# Editing an antibody Fv against a DUF2188 protein

The target was a DUF2188 domain-containing protein from Caulobacterales.

Target sequence: MDVEKPTAMQIIVAWRDNKWVVLRNTTEVGAYAYRMHAMDMARTLSAEAQADGLECYMLVREQNGRWEEYPCPKP

Starting Fv, with each chain numbered sequentially: VH: EVQLVQSGAEVKKPGSSVKVSCKASGYTITRLVMHWVRQAPGQGLEWIGEILLSNGLTNYNQKFKDRATLTVDKSTSTAYMELSSLRSEDTAVYYCARQEIRRGSYIQFDIWGQGTLVTVSS VL: DIQMTQSPSSVSASVGDRVTITCKASQGDDLDLAWYQQKPGKSPKLLIYAAGNLYSGVPSRFSDSGSGTDFTLTISSLQPEDFATYFCQQSYNGINTFGGGTKVEIK

Computed backbone of the complex, before any changes:
């Protein structure tokens, strides 16, 4: 039996195709016109991770194409 | 030690495809973007595209969008670049290069694979 | 499309010379410019990232300057190990574009 490393919830907020796409791990959970609305969804996902006892980290791809890691938003 | 190890040289005929592998070792892939860059003989560097290794999210140079496919096998920490409909001008050394995503800093491509020569001969 | 014009294509210089290499982007005002060094048969090596930041282990004789679309790499006093080809890279709207390269040769 494999023992997989503990998984954290990865939250992705990425500018793609003129929208802010939000992913939970590999699953797209929303697409938004405004970054603030994508961040609201990220807050919801962070609350889900907390409820499930998962660690959380967030990667953001900005409109300029730059990737950056952010602390998960406080739910 | 952190390394990117690429598959060996390939000789291909026009119209075929090539798939180059890049195995990442010595670190976790959770915050890594893998970039693919090629260099024709005596020429400069040309960016093909990128893939976020943790979930397969891709972004391509428009020039290659119809012919290049970037994938990742997370279980082996291996990224792949496939280029289809090969022609003689695709002869080049193909590199993978990593970019680590960090808080508060932006560092471009700090670790590169050794390169894979792909020769397309008519 | 974004074009990066790097000049000169080659320069002959002696140890101790000050060498400057320029890159001009056709568009953009981003500060995400990087510089790479490449020796024959080797992979590129990052020198400067995010405009102005020396990568770990890179000697202080390397610096860059510039803004908007015009950027310059300077080697303040050329050393024997600095004979190589240099490339700039701009990241703009998620697209990475490299300059054509500058070969620095011994005079």
């Amino acid at each position: 039996m494999d023992v997989e490393k503990p998984t954290a919830m990865q939250i992705i907020v990425a500018w793609r195709d003129n929208k802010w796409v939000v992913l939970r791990n590999t699953t797209e959970v929303g697409a938004y016109a405004y970054r603030m609305h994508a961040m609201d969804m990220a807050r919801t996902l962070s609350a889900e991770a907390q409820a499930d006892g998962l660690e959380c980290y967030m990667l953001v791809r900005e409109q300029n194409g730059r990737w950056e890691e952010y602390p998960c938003p406080k739910p | 030690e952190v390394q990117l190890v690429q598959s060996g040289a390939e000789v291909k005929k026009p119209g075929s495809s090539v798939k180059v592998s890049c195995k990442a070792s010595g670190y976790t892939i959770t915050r890594l973007v893998m970039h693919w860059v090629r260099q024709a003989p005596g020429q400069g560097l040309e960016w093909i595209g990128e893939i976020l290794l943790s979930n397969g999210l891709t972004n391509y140079n428009q020039k290659f969008k119809d012919r290049a496919t970037l994938t990742v096998d997370k279980s082996t920490s291996t990224a792949y670049m496939e280029l289809s409909s090969l022609r003689s001008e695709d002869t080049a050394v193909y590199y993978c290069a990593r970019q680590e995503i960090r808080r508060g800093s932006y560092i471009q491509f700090d670790i590169w694979g050794q390169g894979t020569l792909v020769t397309v001969s008519s | 499309d974004i074009q990066m014009t790097q000049s000169p294509s080659s320069v002959s210089a002696s140890v101790g010379d000050r060498v400057t290499i320029t890159c001009k982007a056709s568009q953009g005002d981003d500060l995400d410019l990087a510089w790479y060094q490449q020796k024959p048969g080797k992979s590129p090596k990052l020198l400067i990232y995010a405009a102005g930041n020396l990568y770990s282990g890179v000697p202080s004789r390397f610096s860059d300057s510039g803004s908007g679309t015009d950027f310059t790499l300077t080697i303040s006093s050329l050393q024997p190990e600095d004979f190589a080809t240099y490339f700039c890279q701009q990241s703009y709207n998620g697209i990475n574009t490299f300059g054509g390269g500058t070969k620095v040769e011994i005079k």

All structures and effects on binding described here came from computer prediction, and none was measured in a laboratory.

## VH L57D

The first design carried VH L57D, and the modelled interaction stayed about as strong as at the start. Leucine had rested against target R16 and W67, whereas aspartate formed a salt bridge with R16. That gain may have been offset by the lost nonpolar contact and by the loss of hydrogen bonds from VH E50 to target W67 and from VH N55 to the target N25 backbone. The starting Fv remained the working design.

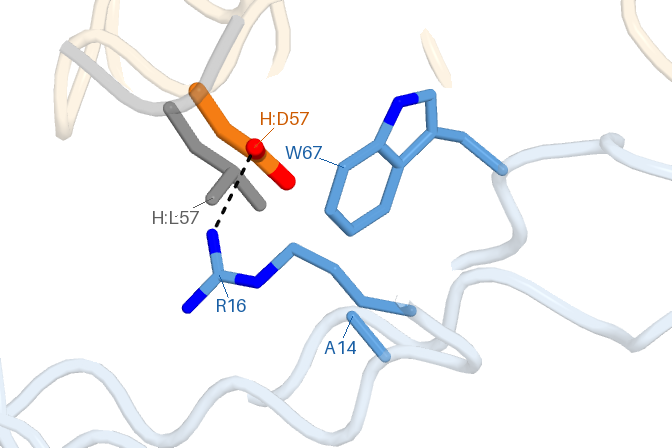
VH L57D near target A14, R16 and W67, with the old side chain in gray, the new one in orange and target residues in blue. Only one of the repeated predictions is pictured each time, with dashes for its possible hydrogen bonds; the text counts only contacts that most of the models share.

## VH V33Y and G104R

Pairing VH V33Y with VH G104R weakened the modelled interaction. Tyrosine met target W67 as valine had, and arginine preserved glycine's backbone hydrogen bond to target E68. However, VH E50 lost its hydrogen bond to target W67. The larger ring may have crowded the tryptophan, but either edit could have been responsible, and both were dropped.

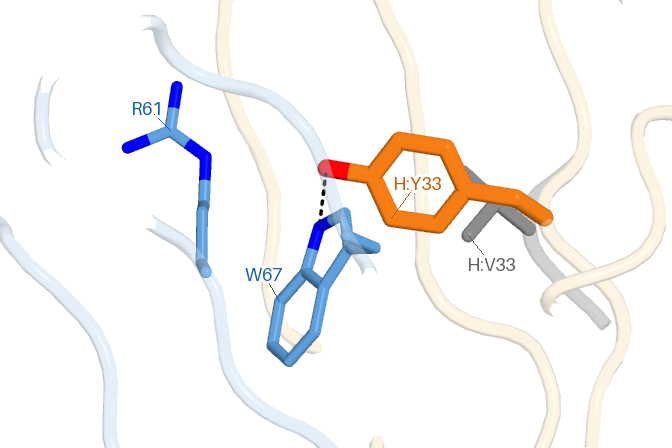
VH V33Y beside target R61 and W67.

## VH S54Y and VL D30L

With VH S54Y and VL D30L, the modelled interaction got weaker. Serine's hydrogen bond to target Q10 gave way to a tyrosine lying against that residue, while VL position 30 had no lasting contact before or after. The lost bond was a plausible cause, though the edits were not separated. Neither was kept.

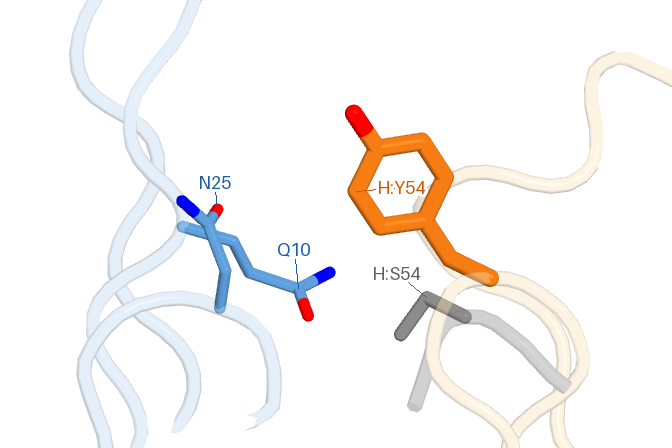
VH S54Y with target Q10 and N25.

## VH R31S and VL A50M

The design combining VH R31S and VL A50M had a weaker modelled interaction and was set aside. Arginine had lain against target Y57 and formed a salt bridge with target E69. The short, neutral serine only grazed target L59, and the new methionine just reached target R66. Contacts appeared elsewhere, including a hydrogen bond from VL N93 to target W15, but VH E50 and L57 both let go of target W67.

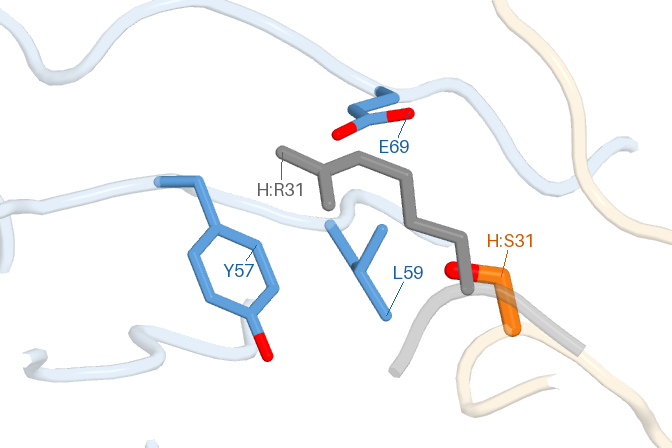
VH R31S near target Y57, L59 and E69.

## VH T28P and R31Y

VH T28P and VH R31Y together made the modelled interaction weaker. VH position 28 made no consistent contact with either side chain. Tyrosine at VH 31 merely brushed target E69, losing the salt bridge and the contact with target Y57, which suggested that bulk could not replace charge. VL gained hydrogen bonds around target Q63 to G65, while VH E50 and L52 lost contact with target W67. The working design stayed as it was.

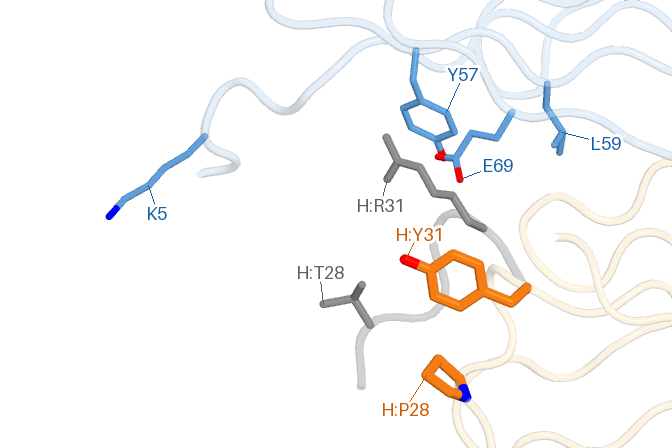
VH R31Y and T28P with target K5, Y57, L59 and E69.

## VL D29S and D30R

After VL D29S and VL D30R, the modelled interaction got stronger. Neither position in the first VL loop held a steady contact before or after, so direct contacts did not explain the result. Removing two negative charges and adding a positive one may have altered longer-range electrostatics or the loop's shape. Both edits entered the working design, with their separate contributions unknown.

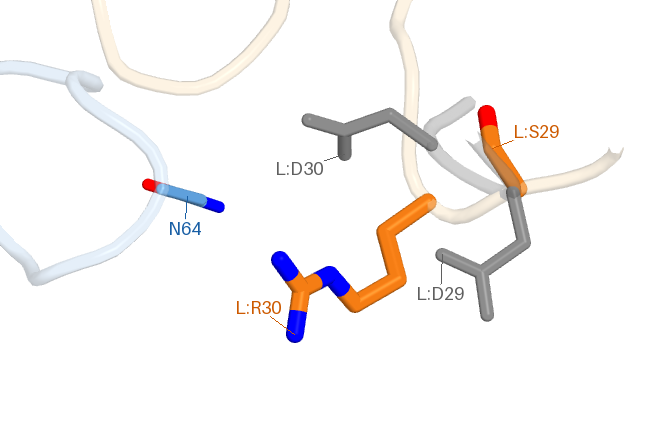
VL D30R and D29S shown with target N64.

## VH S54D

On its own, VH S54D made the modelled interaction much weaker than that of the new working design. Aspartate still hydrogen-bonded to target Q10. The losses lay in the third VH loop, where R102 gave up a backbone hydrogen bond with target E69 and R103 left target P71. A negative charge at VH 54 may have shifted how the Fv sat, even with the local bond intact. Serine stayed.

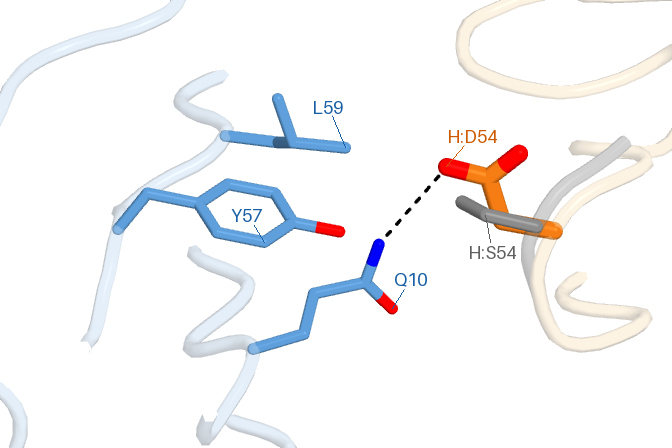
VH S54D near target Q10, Y57 and L59.

## VL G94R

The modelled interaction weakened with VL G94R. Glycine had lightly touched target R61, N64 and G65, whereas arginine leaned on R61 and hydrogen-bonded to the target W15 backbone. Meanwhile, VH R31 lost contact with target Y57, and VH E50 lost its bond to target W67. Fitting a long, positive side chain beside a target arginine may have cost more than it added, and the edit was dropped.

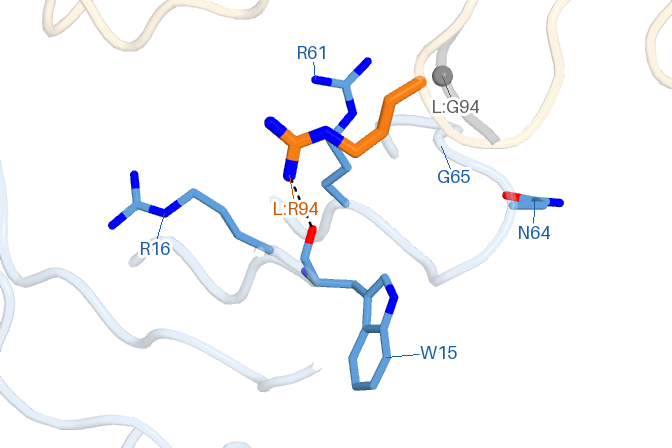
VL G94R among target W15, R16, R61, N64 and G65.

## VH E50F and S54Q

Introducing VH E50F and VH S54Q gave a weaker modelled interaction. Phenylalanine sat against target R61 and W67 but could not reproduce glutamate's hydrogen bond to the tryptophan. Glutamine likewise touched target Q10 without serine's hydrogen bond. Gains elsewhere, including a salt bridge from VH K65 to target D17, apparently did not compensate. Neither edit was carried forward.

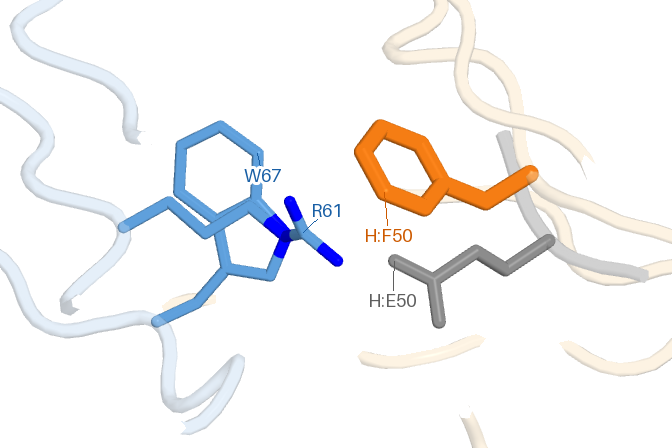
VH E50F beside target R61 and W67.

## VH I101L

VH I101L weakened the modelled interaction sharply. Isoleucine had spanned target L59, W67, E68 and E69, but leucine reached only L59 and W67. The neighbouring VH R102 also lost its backbone hydrogen bond with target E69. Since isoleucine and leucine are the same size, the likely cause was shape: branching next to the backbone may have helped hold this loop along the target strand. Isoleucine was retained.

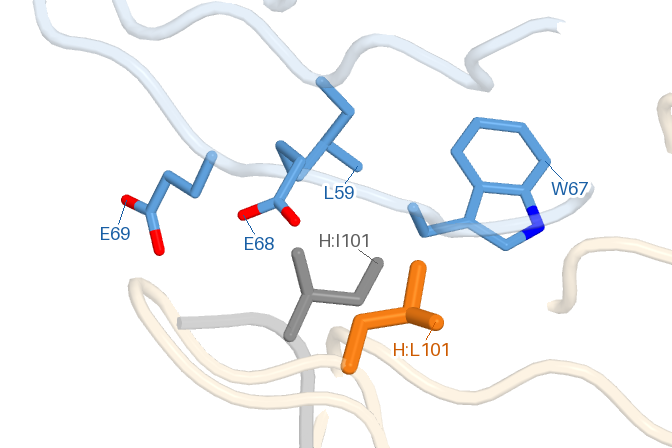
VH I101L with target L59, W67, E68 and E69.

## VL S91L

VL S91L strengthened the modelled interaction. Serine had made no persistent contact, while leucine reached target N64, G65 and R66, where a loop runs into a strand. It probably filled space that serine had left open, since even polar residues offer backbone and carbon atoms to rest against. In addition, VH L52 reached target I12, and the backbones of VH T30 and T58 hydrogen-bonded to target Q10 and R16, respectively. The edit joined the working design.

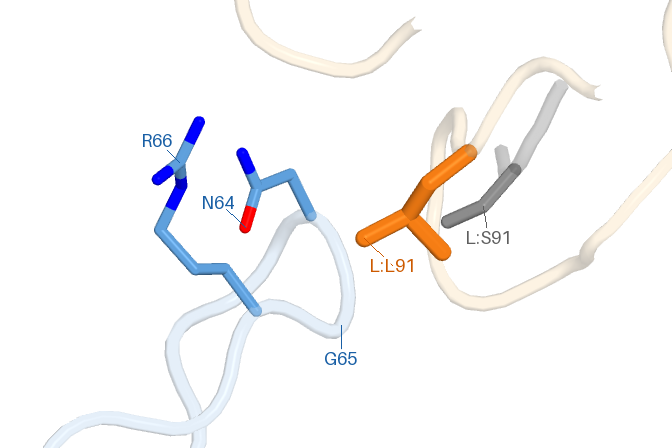
VL S91L beside target N64, G65 and R66.

## VH R103M

With VH R103M, the modelled interaction was essentially unchanged from the updated working design. Arginine had formed a salt bridge with target E69 and touched P71, while methionine lay along target E69, Y70 and P71. This broader contact may have balanced the loss of both the salt bridge and the VH G104 backbone bond to target E68. The edit was not adopted.

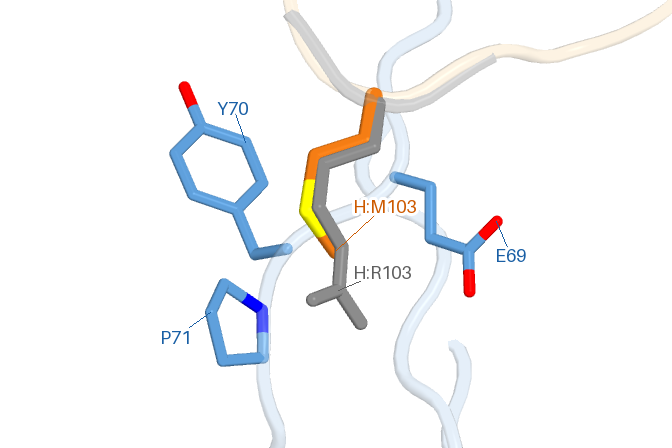
VH R103M near target E69, Y70 and P71.

## VL Y92H

VL Y92H made little difference to the modelled interaction. Both rings only skimmed target N64, so there was probably little to gain or lose locally. The VH G104 backbone bond to target E68 disappeared without an evident penalty. The working design kept tyrosine.

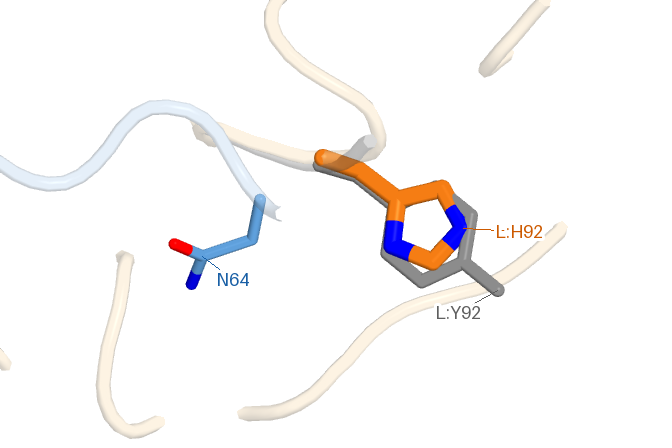
VL Y92H beside target N64.

## VH L52I and R103L

The modelled interaction got weaker when VH L52I was combined with VH R103L. Leucine at VH 52 had covered a hydrophobic patch of target I12, L59 and W67, of which isoleucine reached only W67. Leucine at VH 103 touched target E69 and Y70 without a salt bridge, and VH G104 lost its bond to target E68. Because methionine had been tolerated at VH 103, the reduced reach at VH 52 was a reasonable suspect, though an unproven one. Both edits were discarded.

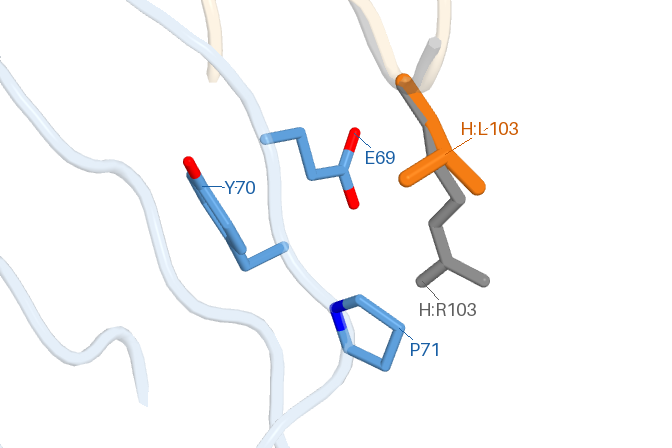
VH R103L with target E69, Y70 and P71.

## VH T58W and VL D32Y

VH T58W and VL D32Y left the modelled interaction about level. Tryptophan lay against target R16 in place of threonine's backbone hydrogen bond, and tyrosine lay against target R66 in place of aspartate's salt bridge. Aromatic rings often pair well with arginine, which may explain the even trade, although opposing effects could also have cancelled. Neither edit was kept.

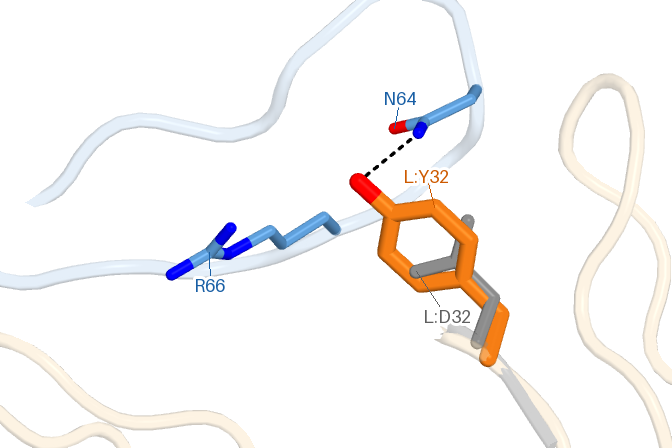
VL D32Y near target N64 and R66.

## VH V33A and G104R

A weaker modelled interaction followed VH V33A and VH G104R. Alanine scarcely reached target W67, while arginine maintained the backbone bond to target E68. VH R103 lost its salt bridge with target E69, and backbone bonds from VH T58 to target R16 and from VL G94 to target R61 also disappeared. Both designs that changed VH 33 included VH G104R, so the two positions' effects could not be separated. The pair was dropped.

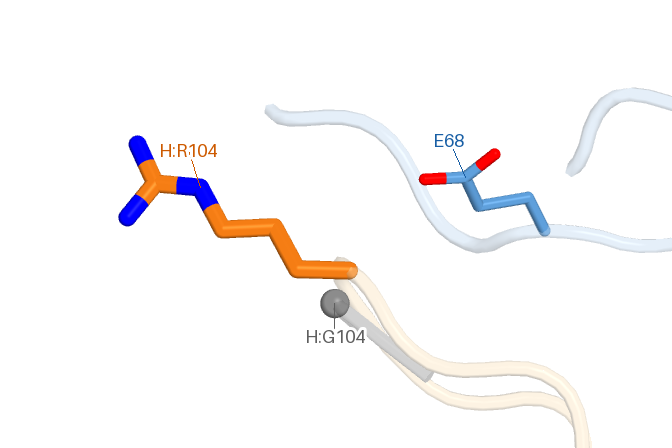
VH G104R beside target E68.

## VH R31S and VL L91I

Together, VH R31S and VL L91I made the modelled interaction far weaker. Serine hydrogen-bonded to target E69 but lacked arginine's salt bridge and its contact with target Y57. Isoleucine at VL 91 touched target G65 and no longer reached N64 or R66. VH contacts with target Q10, I12 and R16 were lost too. Shorter reach on both chains may have loosened the fit, and the working design kept its arginine and leucine.

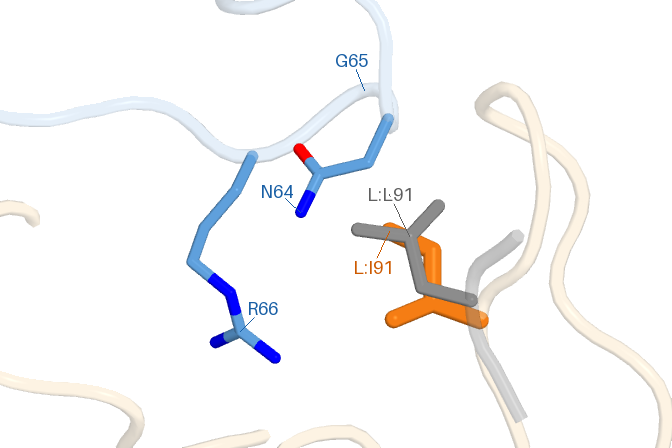
VL L91I with target N64, G65 and R66.

## VH N55A

The modelled interaction grew stronger with VH N55A. Asparagine had rested against target T26, whereas alanine made only glancing contact with target I12, L23, N25 and T26. The contacts offered no clear explanation, though a small nonpolar group may have suited the nearby target I12 and L23 better than a polar amide. The edit was carried forward.

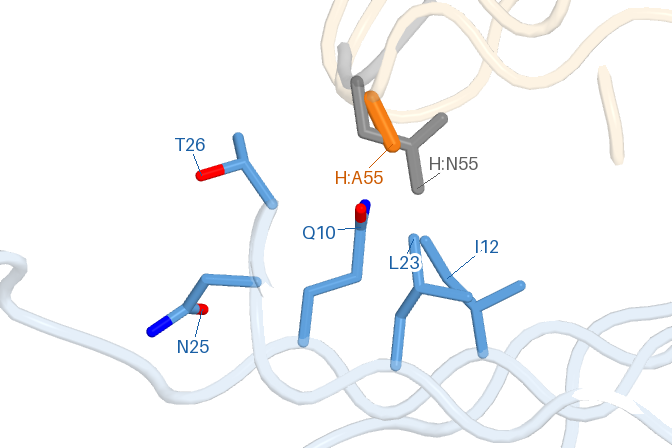
VH N55A among target Q10, I12, L23, N25 and T26.

## The final design: VH N55A with VL D29S, D30R and S91L

The highest-ranked design combined VH N55A with VL D29S, D30R and S91L. Its modelled interaction was much stronger than that of the starting Fv, and its interface was predicted with confidence.

Final sequences: VH: EVQLVQSGAEVKKPGSSVKVSCKASGYTITRLVMHWVRQAPGQGLEWIGEILLSAGLTNYNQKFKDRATLTVDKSTSTAYMELSSLRSEDTAVYYCARQEIRRGSYIQFDIWGQGTLVTVSS VL: DIQMTQSPSSVSASVGDRVTITCKASQGSRLDLAWYQQKPGKSPKLLIYAAGNLYSGVPSRFSDSGSGTDFTLTISSLQPEDFATYFCQQLYNGINTFGGGTKVEIK

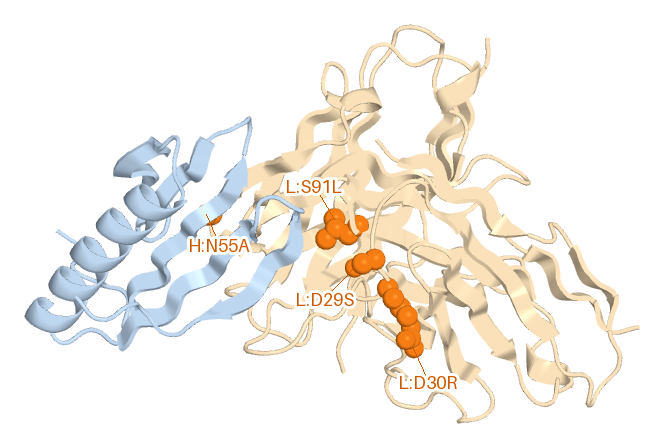
The whole final complex, with the target in pale blue, the binder in pale orange and side chains that differ from the start as orange spheres.

## What this target wants from a binder

The predictions favored closely fitted hydrophobic side chains over the target strands bearing I12, L59 and W67. VH V33, L52, L57 and I101 covered this surface, with the clearest evidence for isoleucine at VH 101. Beside it, the backbones of VH R102 and G104 hydrogen-bonded to target E69 and E68. Leucine was preferred at VL 91, where it reached target N64 through R66, and alanine was preferred to asparagine at VH 55.

Around that core, the favored designs kept complementary polar partners: arginine at VH 31 for target E69 and Y57, glutamate at VH 50 for target R61 and W67, and a small, neutral serine at VH 54 for target Q10. They also had a less acidic pair at VL 29 and 30. There was some latitude at VH 57, VH 103 and VL 92, and for aromatic rings introduced together at VH 58 and VL 32.

The predictions argued most clearly against aspartate at VH 54 and leucine at VH 101, and also against arginine at VL 94. Paired edits suggested caution about removing VH R31 or E50, changing the branching at VH 52 or VL 91, and resizing VH 33 alongside an arginine at VH 104.